# Changing a minibinder against Bacillus ThiF

The target is the thiamine biosynthesis protein ThiF from Bacillus.

Target sequence: MRCEAGEKIEIISKSYLSLFSRQQFHQFFNEQENIVYIDTGNDAVDLIKGNPSEETIKQQEESGYTGQTVTGLRVKGETILAPVAELYPDVLTDEDTIAPSDISCDQVIVSQPQRRITNQYSALAVNNMLNFIVNQYLIVNHHMVFHAKKGYSRAFPVTEEQRQLFNLTNKGIKE

Starting binder sequence: MGLTASIAIVLNDDDEDSEEARRELLDRLLDLVDAQFAADDDSVDEYEGDGPFKITQTITRRRR

This is the structural model for those sequences.
Amino acid sequence: MRCEAGEKIEIISKSYLSLFSRQQFHQFFNEQENIVYIDTGNDAVDLIKGNPSEETIKQQEESGYTGQTVTGLRVKGETILAPVAELYPDVLTDEDTIAPSDISCDQVIVSQPQRRITNQYSALAVNNMLNFIVNQYLIVNHHMVFHAKKGYSRAFPVTEEQRQLFNLTNKGIKE
Amino acid sequence: MGLTASIAIVLNDDDEDSEEARRELLDRLLDLVDAQFAADDDSVDEYEGDGPFKITQTITRRRR
């Protein structure tokens, strides 16, 4: 059951399976005594079917630029930073999961295109969290939201008490 | 729905606090995240791994 020392890291990032994976991560997060759980998600382009009005075209052009990153934290069996599913419960329920086999290939391609710039914002937000966690044993922000077209991100920092709880756990100080 | 990624880092192994090993882990995670989010919008990659962490196949090959 336990694999081996050193902790293997496996990341699955699939838009078609995000609800299922997030449910598994959420359950796993709540079962651990000490865990950092980073989750990011962004919007796909909204493809408006059957109504090619000027308003529909503009809605499509303005979509697909937003996203968020959330870092959950448990220390000694207590949730110190709420994970993504507590901040955004919809990631666990009623998320439209369209497997490629359930729709035509054309509809899958058209209905869920990704904007490269928005994916880059997601990657940067995750890498921002990882950089401080690993290099300084520091969690600066609980979560962040971004808009890749408007060019902003907004961070929601942890409290000093929350920061201290993570630092103590990971500086080699037992307790 | 867009692209998502989840990373879980279990902290149960505090006694093995090799700073160098954590730095190597960070470098691999950053490369993985960059590669995953730089992928073509038409591609879908799926990889199942061991334990509490899941990494895209661009960085992790089974038990290496």

All structures and binding outcomes here come from computation, and none has been measured.

## Design 1: Ser6 to Asn, Leu32 to Ile, Glu48 to His

Changing binder Ser6 to Asn, Leu32 to Ile and Glu48 to His lowers predicted affinity. In the binder's first strand, Ser6 lies against target Phe25 and hydrogen-bonds to target Asp39. Helix residue Leu32 has no lasting contact, and second-strand Glu48 grazes target Ile12. The variant cannot be placed reliably, so contacts cannot identify a culprit. The start remains the running best.

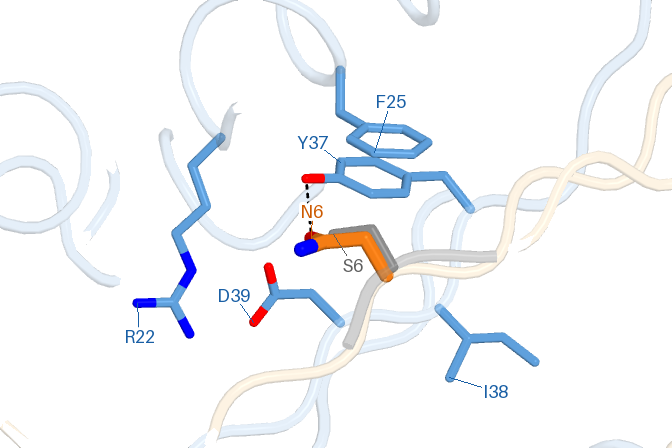
Ser6 to Asn near target Phe25, Tyr37 and Asp39, with the old side chain gray, the new one orange and target residues blue. Here and below, any dashes link polar atoms that lie close in one sampled model; the text follows the consensus of the predictions, so the two can differ.

## Design 2: Asp13 to Ser, Arg22 to Val, Lys54 to Gly

With binder Asp13 to Ser, Arg22 to Val and Lys54 to Gly, predicted binding is greatly reduced. Loop residue Asp13 has no steady partner, but the binder's helical Arg22 meets target Tyr137, and its third-strand Lys54 lies along target Glu10, Ile11 and Ile12. Shortening these long side chains may cost packing, though no dependable pose emerges to show it.

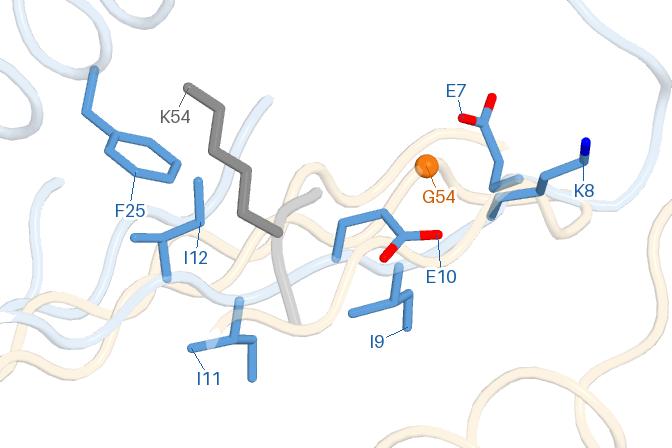
Lys54 to Gly, overlaid on the earlier pose, near target Glu10, Ile11 and Ile12.

## Design 3: Val33 to Phe, Phe37 to Ile, Tyr47 to Phe

The design with Val33 to Phe, Phe37 to Ile and Tyr47 to Phe is expected to be a weaker binder. On the binder helix, Val33 contacts target Ala123, Val126 and Asn127, while Phe37 covers target Thr40, Asn119, Ser122 and Ala123. Binder Tyr47 only brushes target Lys14. Redistributing bulk could spoil the fit between helices, but the new placement is uncertain.

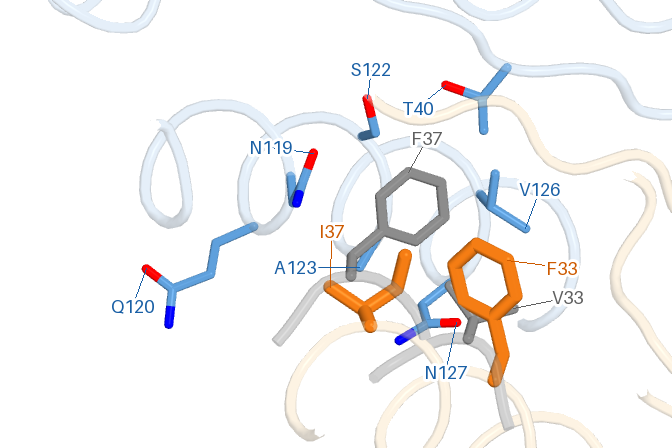
Val33 to Phe and Phe37 to Ile near target Ser122, Ala123 and Val126.

## Design 4: Leu11 to Gln

Binder Leu11 to Gln leaves predicted binding essentially unchanged and is not kept. Leucine ends the first strand, touching target Asn34 and pairing with its backbone. In a shifted pose, glutamine merely skims target Thr169 and Asn170. New packing between binder Ile9 and target Val36 may offset the loss.

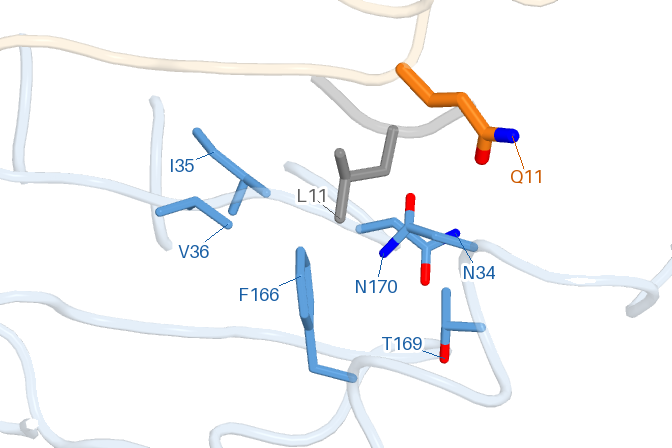
Leu11 to Gln near target Asn34, Thr169 and Asn170.

## Design 5: Leu11 to Pro, Ser43 to Gly, Glu48 to His

After binder Leu11 to Pro, Ser43 to Gly and Glu48 to His, predicted affinity is much higher. Proline, which has no backbone NH, still touches target Asn34 but loses the backbone hydrogen bond. Gly43, like the serine, has no steady contact. His48 rests its ring on target Tyr16, where glutamate had only grazed target Ile12.

The pose shifts. Binder Ile7 reaches target Leu130, and binder Glu46 hydrogen-bonds to target Ser18 and meets target Phe20, while binder Lys54 leaves target Glu10 and Ile12. A better-seated second strand may explain the gain, though no single change can be credited. All three carry forward in the new running best.

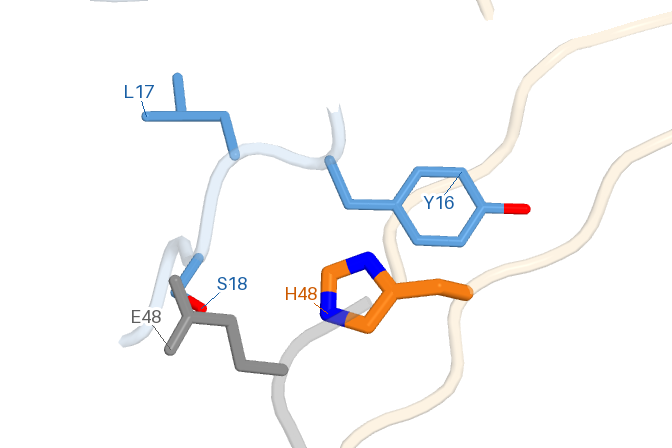
Glu48 to His near target Tyr16 and Ser18, with the old binder overlaid on the new pose.

## Design 6: Ile9 to Thr, Val10 to Ser, Val44 to Trp

Binder Ile9 to Thr, Val10 to Ser and Val44 to Trp sharply reduce predicted binding. In the first strand, Ile9 pairs with and leans on target Val36, and Val10 contacts target Phe28 and Ile35. Second-strand Val44 skims target Phe20. Hydroxyls may suit those greasy surfaces poorly, or tryptophan may crowd its site. Without a trustworthy pose, both remain guesses.

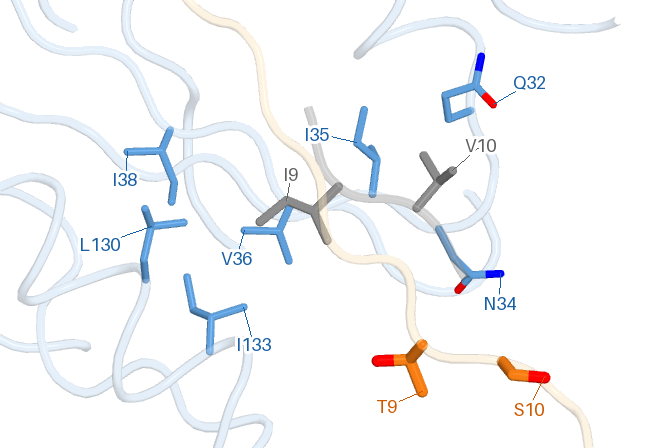
Ile9 to Thr and Val10 to Ser, overlaid on the earlier pose, near target Ile35 and Val36.

## Design 7: Ala5 to Asn, Ala8 to Phe, Phe37 to Met

Combining binder Ala5 to Asn, Ala8 to Phe and Phe37 to Met gives much lower predicted affinity. Asn5 retains backbone pairing with target Thr40. Phe8 adds target Ile35 and Tyr37 to alanine's partners, target Phe25 and Phe28, but Met37 loses target Thr40 and Asn119. The pose moves, and binder Leu3, Val10 and Leu26 each lose packing, so the added contacts may come at the expense of overall fit.

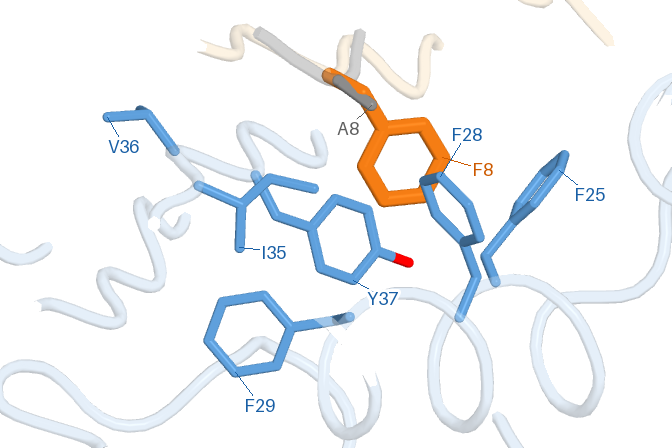
Ala8 to Phe near target Phe25, Phe28, Ile35 and Tyr37.

## Design 8: Thr4 to Gly

With Thr4 to Gly, the design is expected to be a far weaker binder. First-strand threonine lies against target Arg22, whereas glycine only brushes target Thr40 and Gly41. The pose shifts, undoing the contacts that binder Ile7 and Glu46 gained in design 5. Lost packing and a floppier strand are plausible causes.

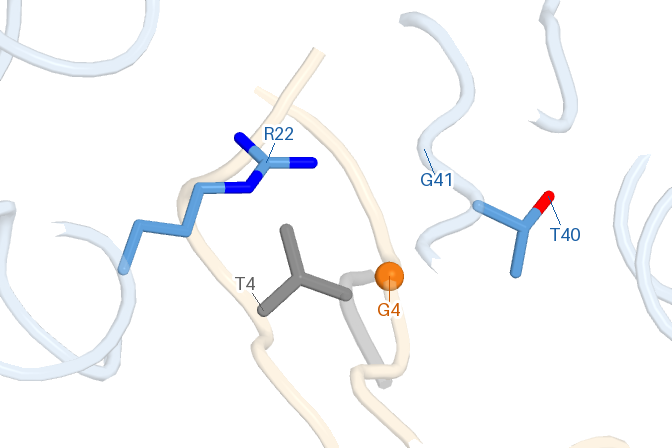
Thr4 to Gly near target Arg22, Thr40 and Gly41.

## Design 9: Leu3 to Phe

Changing binder Leu3 to Phe reduces predicted binding. Either residue hydrogen-bonds through its backbone to target Asn42 and touches target Asn119, so local contacts do not explain the drop. The ring may disturb the fit indirectly: binder Phe37 leaves target Thr40, and binder Glu46 and Asp50 lose hydrogen bonds to target Ser18 and Tyr16, respectively.

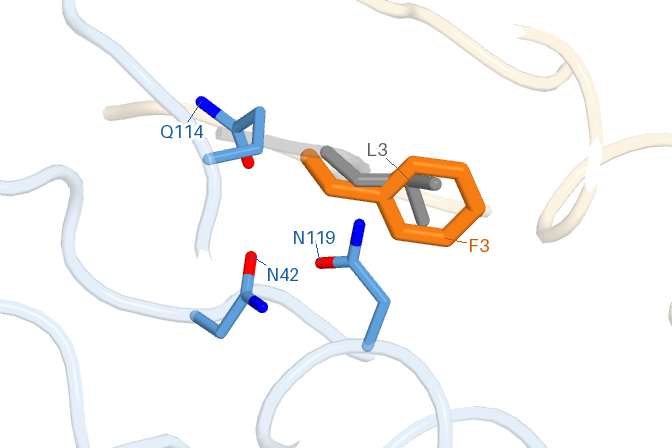
Leu3 to Phe near target Asn42 and Asn119.

## Design 10: Ala5 to Pro

For binder Ala5 to Pro, predicted affinity is far lower. Alanine pairs with the backbone of target Thr40, and the variant finds no convincing placement. Proline cannot donate a backbone hydrogen bond and probably disrupts pairing here, inside the strand, although it is accommodated at the strand's end.

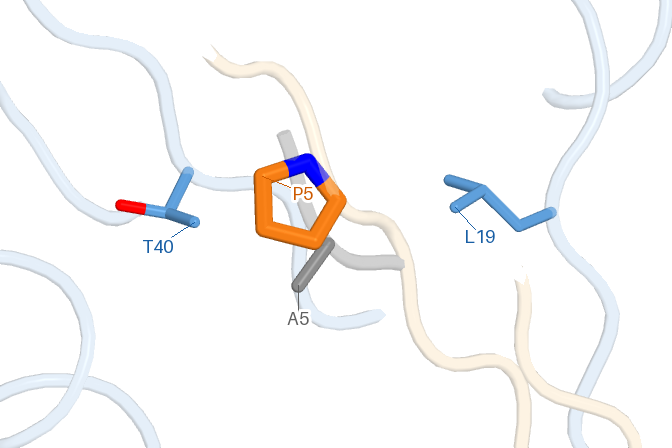
Ala5 to Pro near target Leu19 and Thr40.

## Design 11: Tyr47 to Phe

With binder Tyr47 to Phe, predicted binding is about the same. Neither ring holds a target contact from this second-strand position, suggesting that the hydroxyl is dispensable. Design 5 stays the running best.

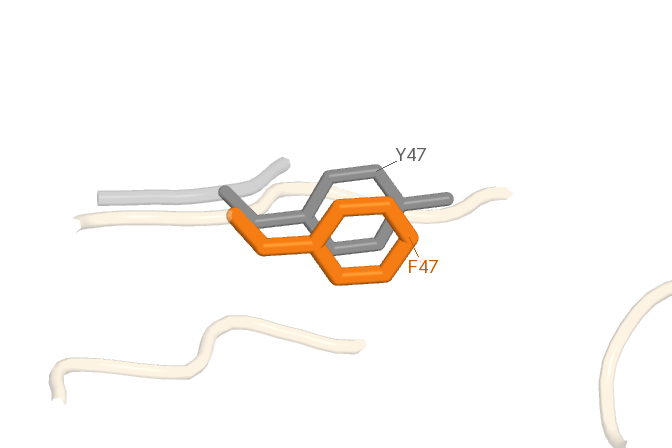
Tyr47 to Phe, with no target residue close enough to draw.

## Design 12: Phe37 to Tyr, Asp50 to Leu, Arg62 to Gln

Together, binder Phe37 to Tyr, Asp50 to Leu and Arg62 to Gln greatly reduce predicted binding. The tyrosine keeps target Asn119 and Ser122 but loses Thr40 and Ala123, perhaps because its hydroxyl needs room. Leu50 gives up aspartate's hydrogen bond and packing with target Tyr16, and binder Glu46 and His48 also lose contacts. Loop residue Gln62 gains a hydrogen bond to target Asp96, apparently too little to compensate.

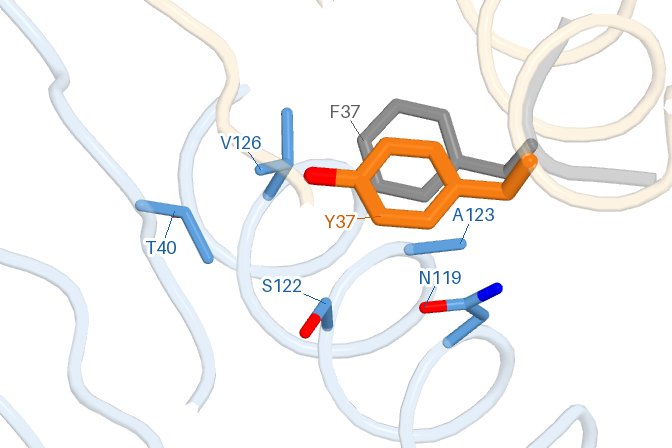
Phe37 to Tyr near target Thr40, Asn119, Ser122 and Ala123.

## Design 13: Ser6 to Tyr

Ser6 to Tyr is expected to make a much weaker binder. Serine fits beside target Phe25 and bonds to target Asp39. A large ring may not fit there, though the modelled complex is too uncertain to confirm this.

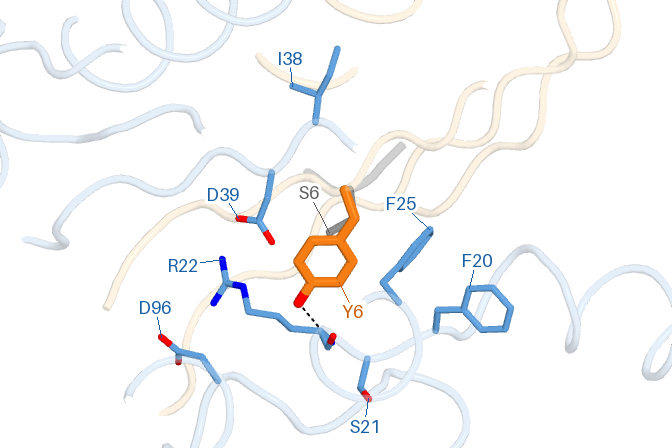
Ser6 to Tyr near target Phe25 and Asp39.

## Design 14: Ile9 to Met

Binder Ile9 to Met lowers predicted affinity. Methionine preserves the contacts with target Val36 and extends to target Leu130 and Ile133. However, binder Ile7 loses target Leu130, and binder Glu46 loses target Ser18 and Phe20. The longer side chain may displace more useful contacts than it adds.

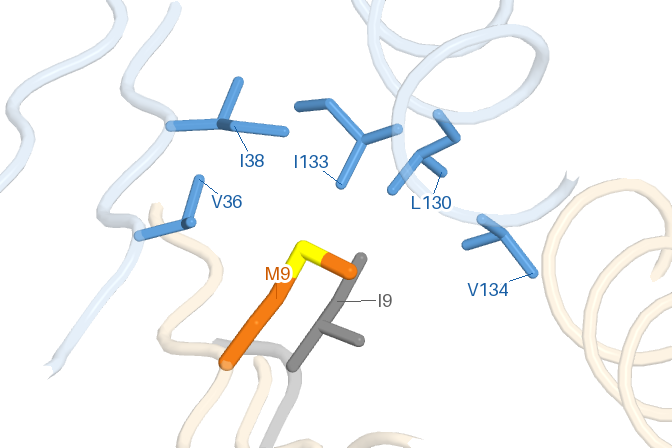
Ile9 to Met near target Val36, Leu130 and Ile133.

## Design 15: Ser6 to Asn

With binder Ser6 to Asn alone, predicted binding is improved. Asparagine stays against target Phe25 and trades the hydrogen bond to target Asp39 for bonding and packing with target Tyr37. Its amide plausibly offers extra reach without tyrosine's bulk. Elsewhere, binder Asp17 gains target Tyr137 and Lys174, and binder Arg22 gains target Asn135, while binder Asp50 leaves target Tyr16.

This becomes the running best. It shares two changes with design 1, showing how a grouped result can hide a useful change.

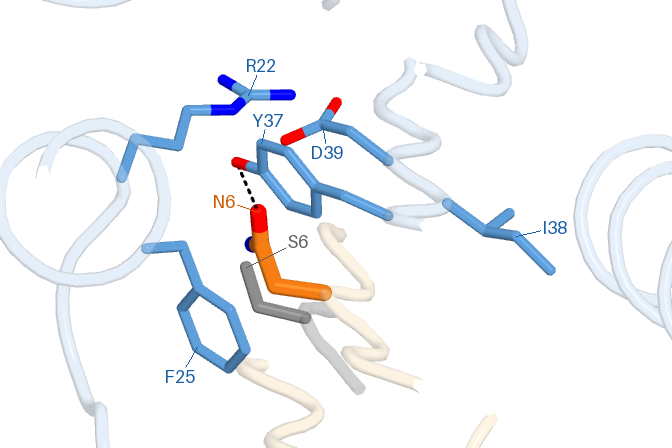
Ser6 to Asn near target Phe25, Tyr37 and Asp39.

## Design 16: Ala39 to Leu

After binder Ala39 to Leu, predicted affinity is lower. Neither residue steadily touches the target from this loop. Binder Asp17 loses its packing with target Tyr137, but nothing local explains the result.

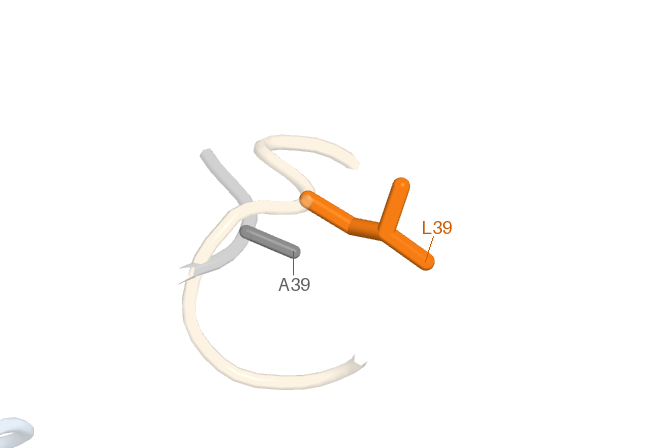
Ala39 to Leu, with no target residue close enough to draw.

## Design 17: Leu25 to Val

Binder Leu25 to Val strongly reduces predicted binding. Both residues touch target Val134 from the helix, but binder Ile9 and Asp17 lose packing with target Val36 and Lys174, respectively. Leucine's reach may support the surrounding fit, although the contacts hardly explain so large a drop.

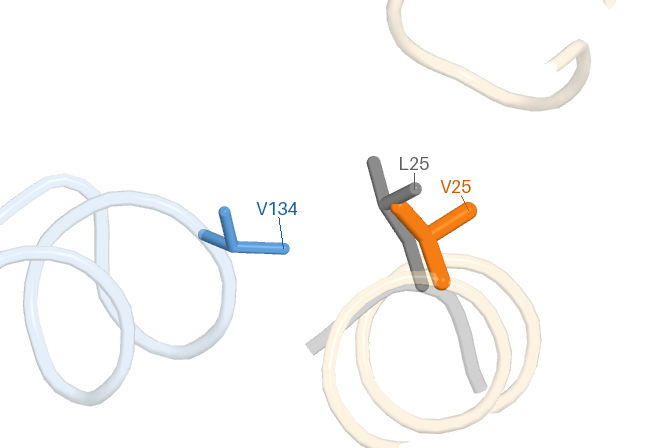
Leu25 to Val near target Val134.

## Design 18: Leu29 to Val

Binder Leu29 to Val leaves predicted binding roughly unchanged and is not kept. Valine preserves the contact with target Leu130, so this helix position seems more tolerant of shortening than binder position 25.

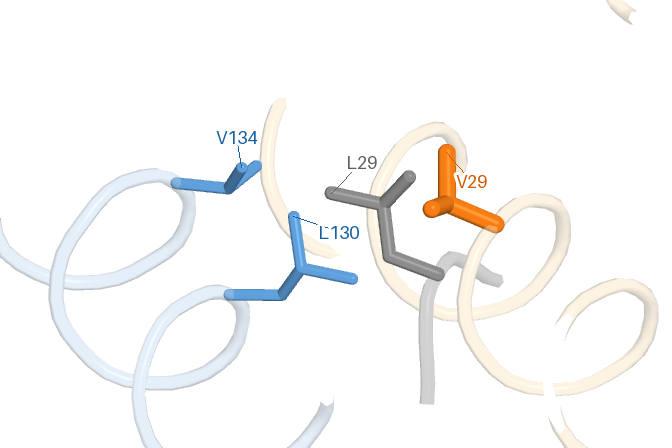
Leu29 to Val near target Leu130 and Val134.

## What the predictions favor

Design 15 is the overall best, with much higher predicted affinity than the start and a confidently modelled interface. It carries Ser6 to Asn, Leu11 to Pro, Ser43 to Gly and Glu48 to His.

Final binder sequence: MGLTANIAIVPNDDDEDSEEARRELLDRLLDLVDAQFAADDDGVDEYHGDGPFKITQTITRRRR

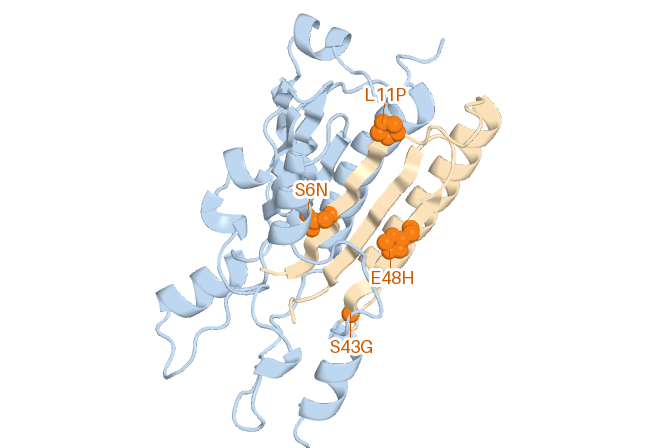
The final complex, with the target pale blue, the binder pale orange and side chains that differ from the start as orange spheres.

The predictions favor a binder strand whose positions 2, 3, 5, 7 and 9 pair with the target backbone between Val36 and Asn42. Along it they favor leucine at 3, threonine at 4, a compact amide at 6, and branched hydrophobic residues at 9 and 10.

On the binder helix, they favor aliphatic side chains facing target Val126, Leu130 and Val134, notably leucine at 25, with leucine or valine at 29. Phenylalanine appears preferred at binder position 37, though it is only replaced alongside other changes. The hydrogen bond from binder Glu46 to target Ser18 also looks worth preserving, since its loss repeatedly accompanies lower predicted affinity.

In the binder, the predictions argue against glycine at 4, proline at 5, aromatic rings at 3 or 6, methionine at 9, valine at 25 and leucine at 39. They also disfavor added bulk that gains local contacts while unseating the rest of the interface.